Scientist: The target is the mannitol-specific phosphotransferase enzyme IIA component from Actinomycetota, possibly just one domain of it: MLKAYRMENVSVAEVEAISLGEQGENHVEAIARVSSMLEELGAVEPGYGDSMLARESVISTYLGHGIALPHCTYEDRRLIKRTALVLAQYPSGITWGDEDEPAYLVFGLAAVGEEHMAVMAHLAEVLDDEELCDRLSNTTDAAFVRETLSAQPE

The starting design is a 66-residue minibinder: MSEEKEKKLKEIEERIKKENKIVYKLVQEVQMYPPEEQIKMLEILIKFYKGIVGELLEEYKEIIKQ

In silico complex, binder last:
């Protein structure tokens, strides 16, 4: 059942870059990875990863069920050149700060405010479907990931 | 009420609890912004919460009817 939670005048960014099968130990490495992906796309200025770490230290950006959404502080929003979303998948899981469970899907987000909330609302729908979360965390099929995460309500 | 129905209703309850935890974290995020941005973010959050929890409660109601 599709849910119409998106604002009609706010575009939800597609997952622009997907890196499956990553290996790492912790959230610091994962944040560095997704910030690098955002820089390569030209979506953010250098230093965005440091802002993501700073934001993480206030209140963790781990959303639950193996999903994290690192993003910058509001103060550093000027480092964003355009809205973008990337995904680094860690099938074996990584330690995310003091969280009790590993992270498997790390979404790097270049957005603040309304756009950030729109992406959060979309990902919360994914979080509601535990079977889909498990598939996304274990798949080697980037087309499946892209299609699943970029679906738009009609 | 059948054992199968009770299981389905409990599953919906757990989904509501999960969504409430996410919403609580999103409220904490909102607090990190200036007031004028907070209002805009809350409008989206309110719409999201009403949508997803409302659908879960409708599902609950439909199970009760059967």
């Amino acid at each position: 059942m599709l849910k119409a939670y998106r604002m009609e005048n706010v575009s939800v960014a597609e997952v622009e870059a997907i890196s499956l099968g990553e290996q790492g130990e912790n959230h610091v490495e994962a944040i560095a990875r997704v910030s690098s992906m955002l820089e390569e796309l030209g979506a953010v200025e250098p230093g965005y990863g440091d802002s993501m770490l700073a934001r993480e230290s206030v209140i963790s950006t781990y959303l639950g069920h193996g999903i994290a959404l690192p993003h910058c502080t509001y103060e550093d929003r000027r480092l964003i050149k355009r809205t973008a979303l990337v995904l680094a998948q860690y099938p074996s899981g990584i330690t995310w700060g003091d969280e009790d469970e590993p992270a498997y899907l790390v979404f790097g987000l270049a957005a603040v405010g309304e756009e950030h909330m729109a992406v959060m609302a979309h990902l919360a729908e994914v979080l509601d479907d535990e079977e889909l979360c498990d598939r996304l965390s274990n798949t080697t099929d980037a087309a499946f990931v892209r299609e699943t995460l970029s679906a738009q309500p009609e | 009420m059948s054992e199968e129905k009770e299981k389905k209703l409990k599953e919906i309850e757990e989904r509501i609890k999960k969504e409430n935890k996410i919403v609580y974290k999103l409220v904490q995020e909102v607090q990190m912004y200036p007031p004028e941005e907070q209002i805009k973010m809350l409008e989206i959050l309110i719409k999201f919460y009403k949508g997803i929890v409302g659908e879960l409660l409708e599902e609950y109601k439909e199970i009760i009817k059967q």

Where does it sit?

Colleague: Mainly its second and third helices rest against the target's loops around Ile59 to His65 and Tyr74, and the helical stretch from Glu114 to Asp128. Every structure here, and every gain, loss or lack of change, is a computed estimate rather than a measurement.

Scientist: Taking that design as the reference, what about binder Glu29 to Gln with Met41 to His? Glu29 forms a salt bridge with target Arg55 and a hydrogen bond with His71, while Met41 touches Gly113 and Met117.

Colleague: The modelled interface deteriorates sharply, and the binder cannot be placed reliably. Losing the charge or the nonpolar contact could be responsible.

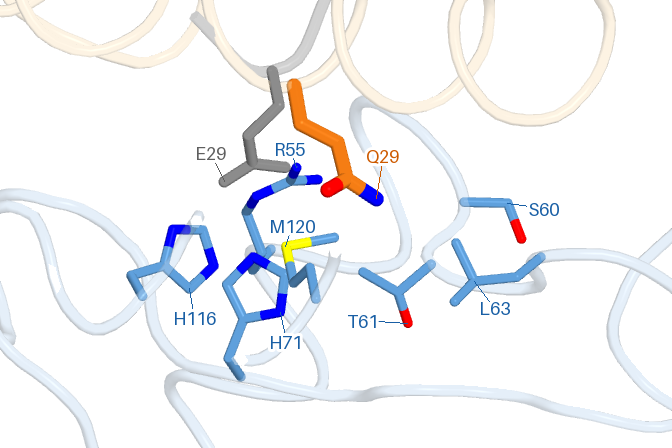
Glu29 to Gln near target Arg55 and His71, with the old side chain gray, the new one orange and target residues blue. Here and below, any dashes link polar atoms that lie close in one sampled model; some don't hold up in repeat predictions, and the text doesn't count them.

Scientist: Binder Lys25 hydrogen-bonds to the backbone of target Ser60 and Tyr62. How does Lys25 to Arg fare?

Colleague: It ranks worse, with an uncertain placement. Arginine keeps the charge, but its broad, flat tip may fit that backbone less well than lysine's compact amine.

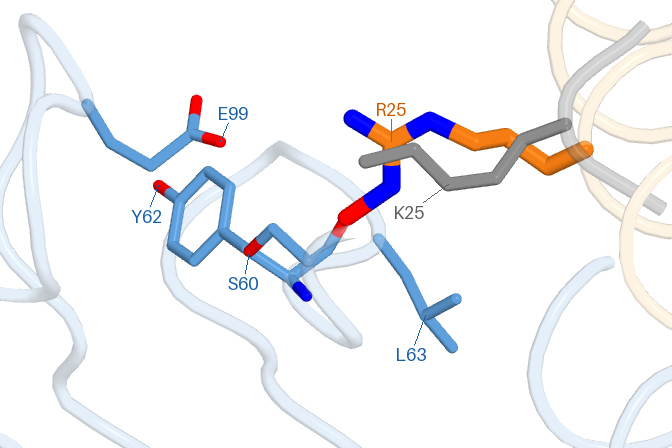
Lys25 to Arg beside target Ser60, Tyr62 and Leu63.

Scientist: And Met32 to His? The methionine lies against target Arg55, Val58 and Ile59.

Colleague: Predicted affinity decreases greatly, and no dependable pose emerges. A polar ring probably suits valine and isoleucine poorly.

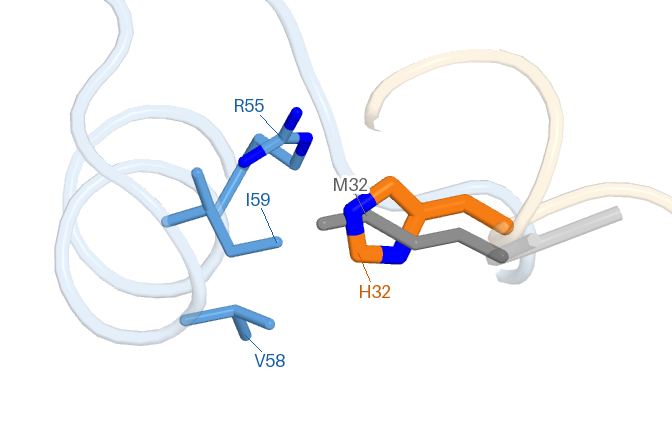
Met32 to His beside target Arg55, Val58 and Ile59.

Scientist: In the binder's third helix, Leu45 touches target Met117. What does Leu45 to Tyr do?

Colleague: It is computed to be highly unfavorable, leaving the binding mode unresolved. There may be no room for a ring and hydroxyl against the target helix.

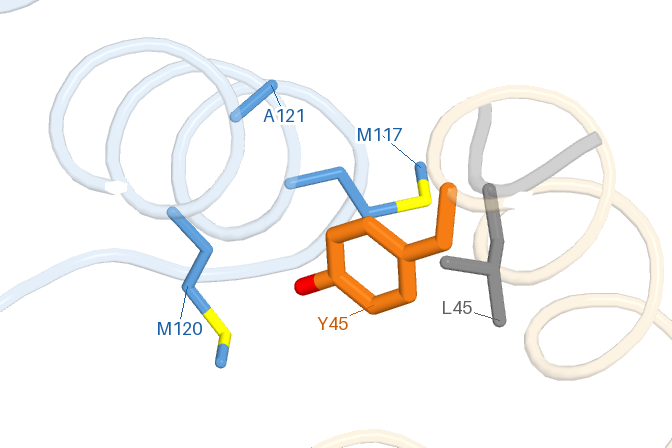
Leu45 to Tyr near target Met117, Met120 and Ala121.

Scientist: Suppose we pair Arg15 to Gln with Leu26 to Phe. Arg15 has a salt bridge to target Asp128, and Leu26 contacts Met117 and Met120.

Colleague: That design ranks far worse and has no trustworthy pose. The lost charge pair or crowding at the methionines could each explain it, so the start remains the reference.

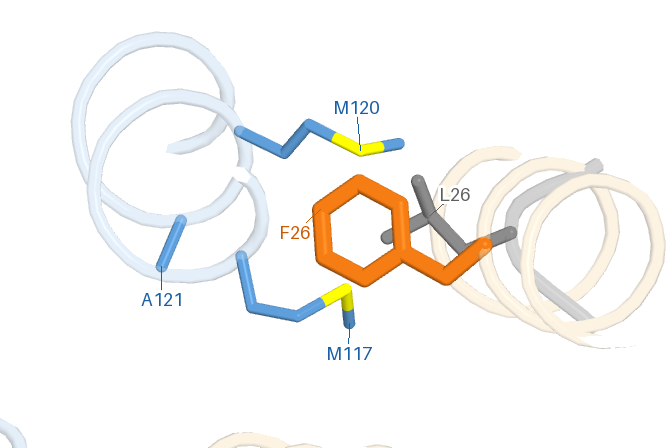
Leu26 to Phe near target Met117, Met120 and Ala121.

Scientist: What about Glu29 to Phe with Tyr49 to Phe? Glu29 has those polar links to target Arg55 and His71, and Tyr49 has no lasting target contact.

Colleague: The modelled interface improves greatly, and this becomes the reference. Phe29 nestles against target Thr61, Leu63, His71 and Met120, while Phe49 meets Ala124 and Glu125. The binder shifts, bringing its Ile22 onto Leu63 and His65 and its Lys25 onto Leu63, while Arg15 and Lys18 let go of the target. Burying nonpolar surface seems to outweigh the lost salt bridges, though this design cannot divide the credit between the mutations.

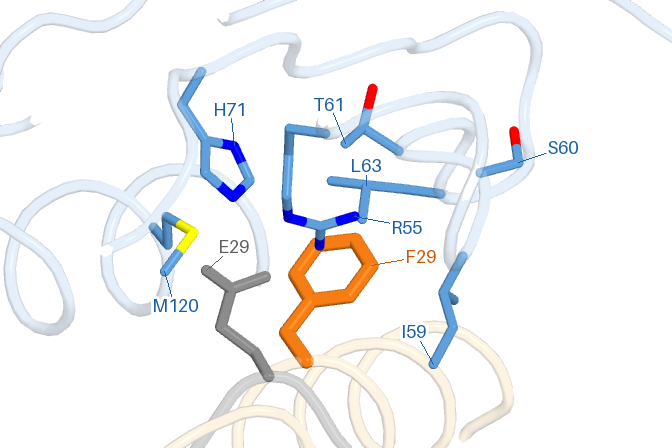
Glu29 to Phe among target Thr61, Leu63, His71 and Met120.

Scientist: Binder Lys25 now bonds to the backbone of target Ser60 and leans on Leu63, while binder Glu43 has no stable target partner. How about Lys25 to Ala with Glu43 to Pro?

Colleague: Predicted affinity decreases steeply. Ala25 loses the hydrogen bond and only grazes Leu63, and Ile22 slips off Leu63 too. Pro43 gains no contact and may disrupt its helix, so either mutation could be costly.

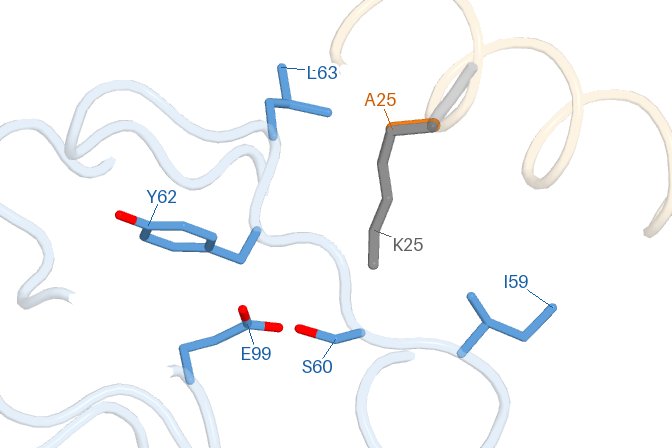
Lys25 to Ala near target Ser60 and Leu63.

Scientist: Binder Lys18 no longer touches the target consistently. What happens with Lys18 to Ile?

Colleague: It ranks much worse, and the pose becomes uncertain. The contacts do not explain why.

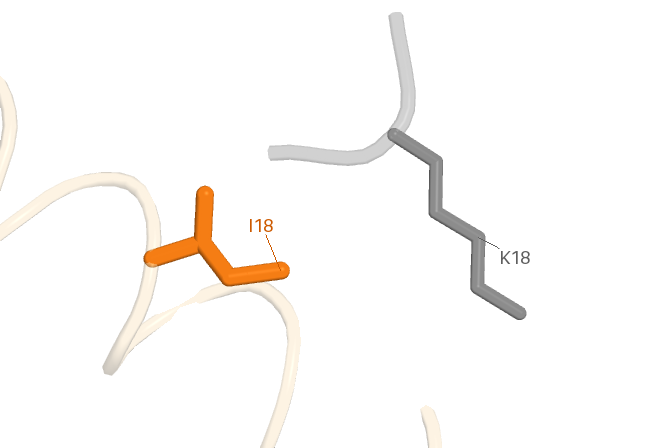
Lys18 to Ile laid onto the reference pose, with no target residue close enough to draw.

Scientist: And Phe29 to Ala, where the ring meets target Thr61, Leu63, His71 and Met120?

Colleague: The modelled interface deteriorates badly, with no reliable placement. A methyl group presumably leaves that pocket empty, which suggests the ring is an anchor.

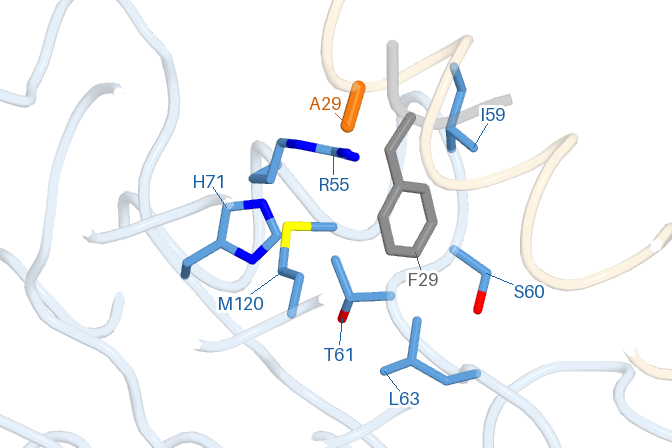
Phe29 to Ala among target Thr61, Leu63, His71 and Met120.

Scientist: Consider Lys25 to Glu with Glu43 to Lys. Again, Lys25 contacts target Ser60 and Leu63, and Glu43 has no steady partner.

Colleague: The swap is computed to be strongly unfavorable. Glu25 still touches Leu63, Lys43 finds no partner, and binder Gln28 loses target Ile59. Glutamate cannot donate lysine's hydrogen bond, a plausible cause, although Lys43 may contribute.

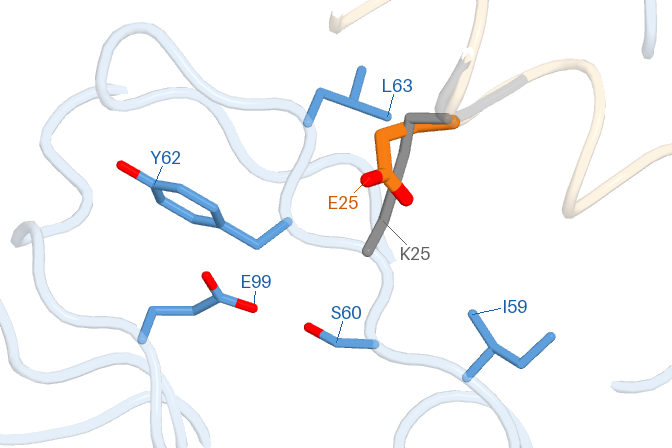
Lys25 to Glu near target Ser60, Leu63 and Glu99.

Scientist: Binder Phe48 rests on target Ala118, Ala121 and His122. What about Phe48 to Trp?

Colleague: Predicted affinity decreases by a wide margin, and the binder finds no clear pose. The alanines likely form a shallow seat that fits a phenyl ring but not the larger indole.

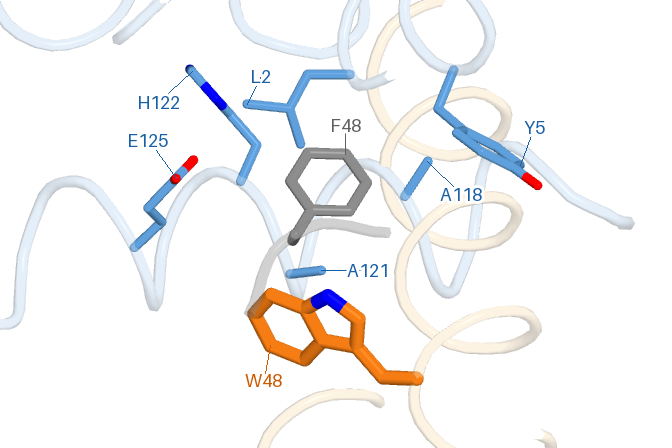
Phe48 to Trp laid onto the reference pose, near target Ala118, Ala121 and His122.

Scientist: How does Phe29 to Asp fare, replacing the ring beside target Leu63 and Met120?

Colleague: It ranks far worse. Asp29 forms a salt bridge with Arg55, hydrogen-bonds to His71 and touches His116, much as the original glutamate does. The binder shifts, regaining the link from its Arg15 to Asp128, but its Ile22 leaves Leu63 and His65 and its Leu45 leaves Ala121. Since Phe49 is still present, the ring at 29 appears necessary for the better-ranked arrangement.

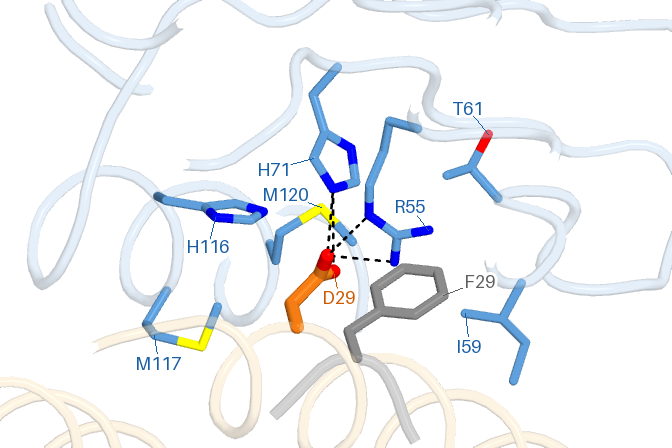
Phe29 to Asp near target Arg55, His71 and His116.

Scientist: And Lys25 to Tyr on its own, at the contact with target Ser60 and Leu63?

Colleague: The modelled interface deteriorates markedly. Tyr25 keeps the Leu63 contact without the backbone hydrogen bond, so covering that leucine seems insufficient.

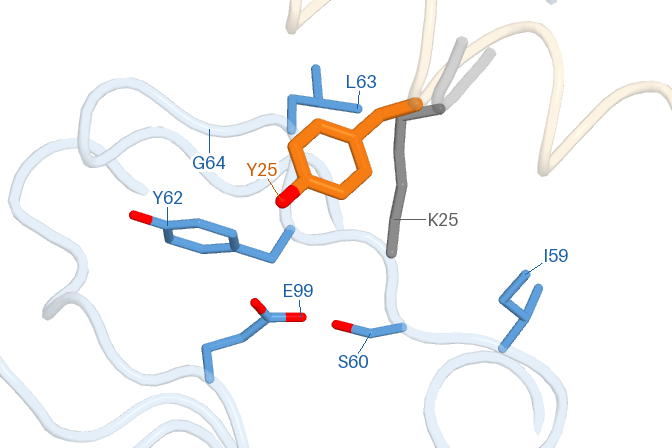
Lys25 to Tyr beside target Ser60, Tyr62 and Leu63.

Scientist: What about Ile22 to Met with Met41 to Asp? Ile22 touches target Leu63, His65 and Ala124, and Met41 touches Met117.

Colleague: The pair is computed to be very unfavorable, and its placement is unreliable. Putting a charge against Met117 could be costly, but this design cannot separate the mutations.

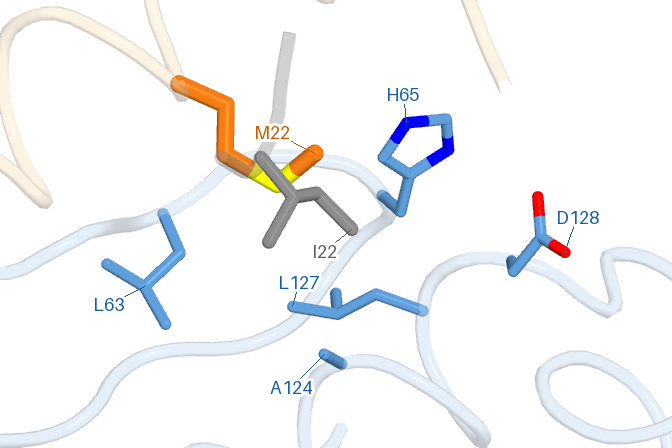
Ile22 to Met near target Leu63, His65, Ala124 and Leu127.

Scientist: What does Phe29 to Leu do in the pocket of target Thr61, Leu63, His71 and Met120?

Colleague: Predicted affinity decreases substantially, with no convincing pose. Being hydrophobic is apparently not enough, and the pocket may need the ring's size and flatness.

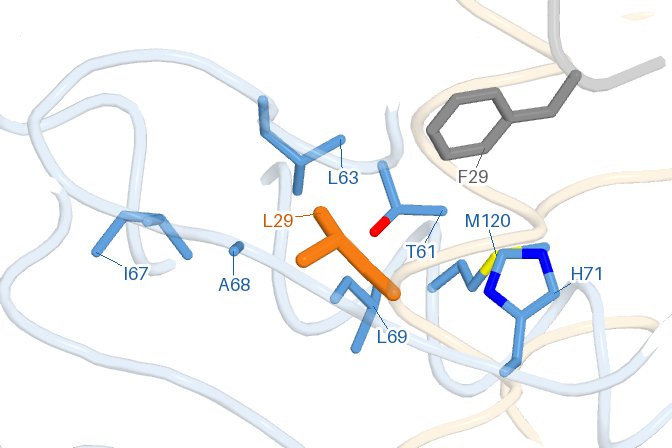
Phe29 to Leu laid onto the reference pose, near target Thr61, Leu63, His71 and Met120.

Scientist: And Met32 to Leu, where the methionine contacts target Arg55, Val58 and Ile59?

Colleague: This design ranks better and becomes the reference. Leu32 keeps the same neighbors, and binder Glu37 gains a hydrogen bond to target Tyr74 and a salt bridge to Arg77. Leucine may fit this patch more snugly, keeping the nonpolar character that histidine lacks.

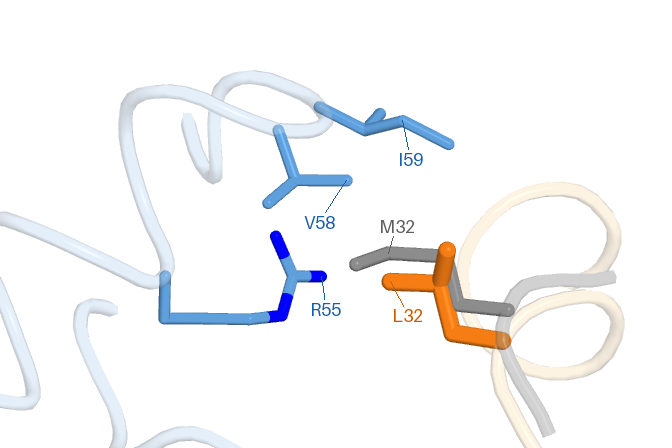
Met32 to Leu beside target Arg55, Val58 and Ile59.

Scientist: What about Ile22 to Met alone, at the contact with target Leu63, His65 and Ala124?

Colleague: Predicted affinity increases, so it is carried into the reference, even though binder Glu37 loses those new links. Met22 keeps isoleucine's partners and also reaches Leu127, probably through its greater length. That points to Asp41 as the problem in the earlier pair, although the background now includes Leu32.

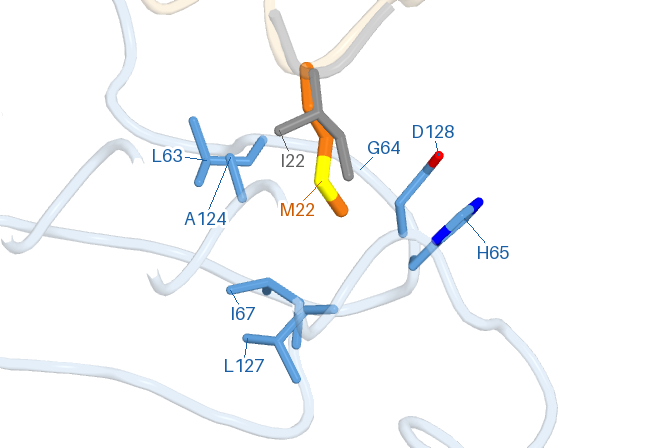
Ile22 to Met among target Leu63, His65, Ala124 and Leu127.

Scientist: Binder Tyr33 lies against target Tyr74 and His116, and hydrogen-bonds to the histidine. How does Tyr33 to Phe fare?

Colleague: The modelled interface deteriorates, and the reference keeps its tyrosine. Phe33 touches both residues but loses the hydrogen bond, so the hydroxyl likely matters.

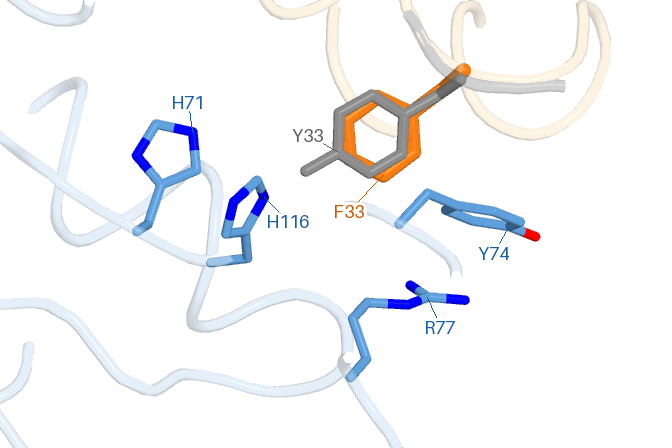
Tyr33 to Phe near target Tyr74 and His116.

Scientist: Which design is best overall?

Colleague: The one combining Ile22 to Met, Glu29 to Phe, Met32 to Leu and Tyr49 to Phe. It ranks far better than the start, and its interface is predicted with confidence. Its sequence is: MSEEKEKKLKEIEERIKKENKMVYKLVQFVQLYPPEEQIKMLEILIKFFKGIVGELLEEYKEIIKQ

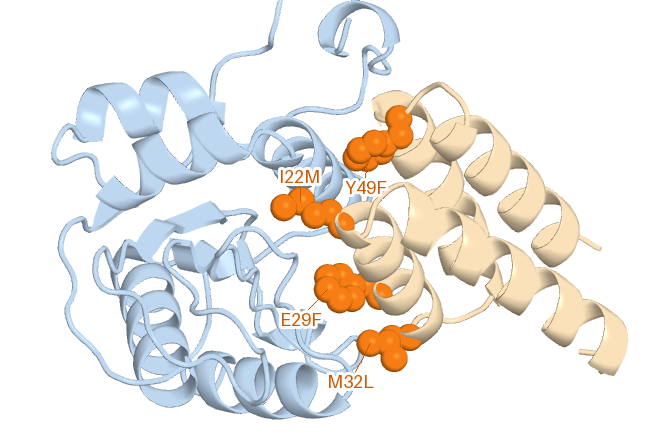
The final complex, with the target pale blue, the binder pale orange and the side chains that differ from the start as orange spheres.

Scientist: So what does this target want from a binder?

Colleague: The predictions favor a closely fitted, largely nonpolar face. Binder position 29 wants a phenyl ring against target Thr61, Leu63, His71 and Met120. On either side, position 22 favors a long nonpolar chain reaching Leu127, and position 32 favors leucine against Val58 and Ile59. The binder's Met41, Leu45 and Phe48 cover the target helix from Met117 to His122. Phe49 extends that face, though its own contribution is never isolated.

The polar contacts worth keeping appear to be binder Lys25 to the target's Ser60 backbone and binder Tyr33 to His116. The predictions argue against replacing either residue, against smaller or acidic side chains at 29, and against histidine at 32. They also disfavor tyrosine at 45, tryptophan at 48, isoleucine at 18 and probably polar residues at 41. Above all, they advise against trading the ring at 29 for a salt bridge to Arg55.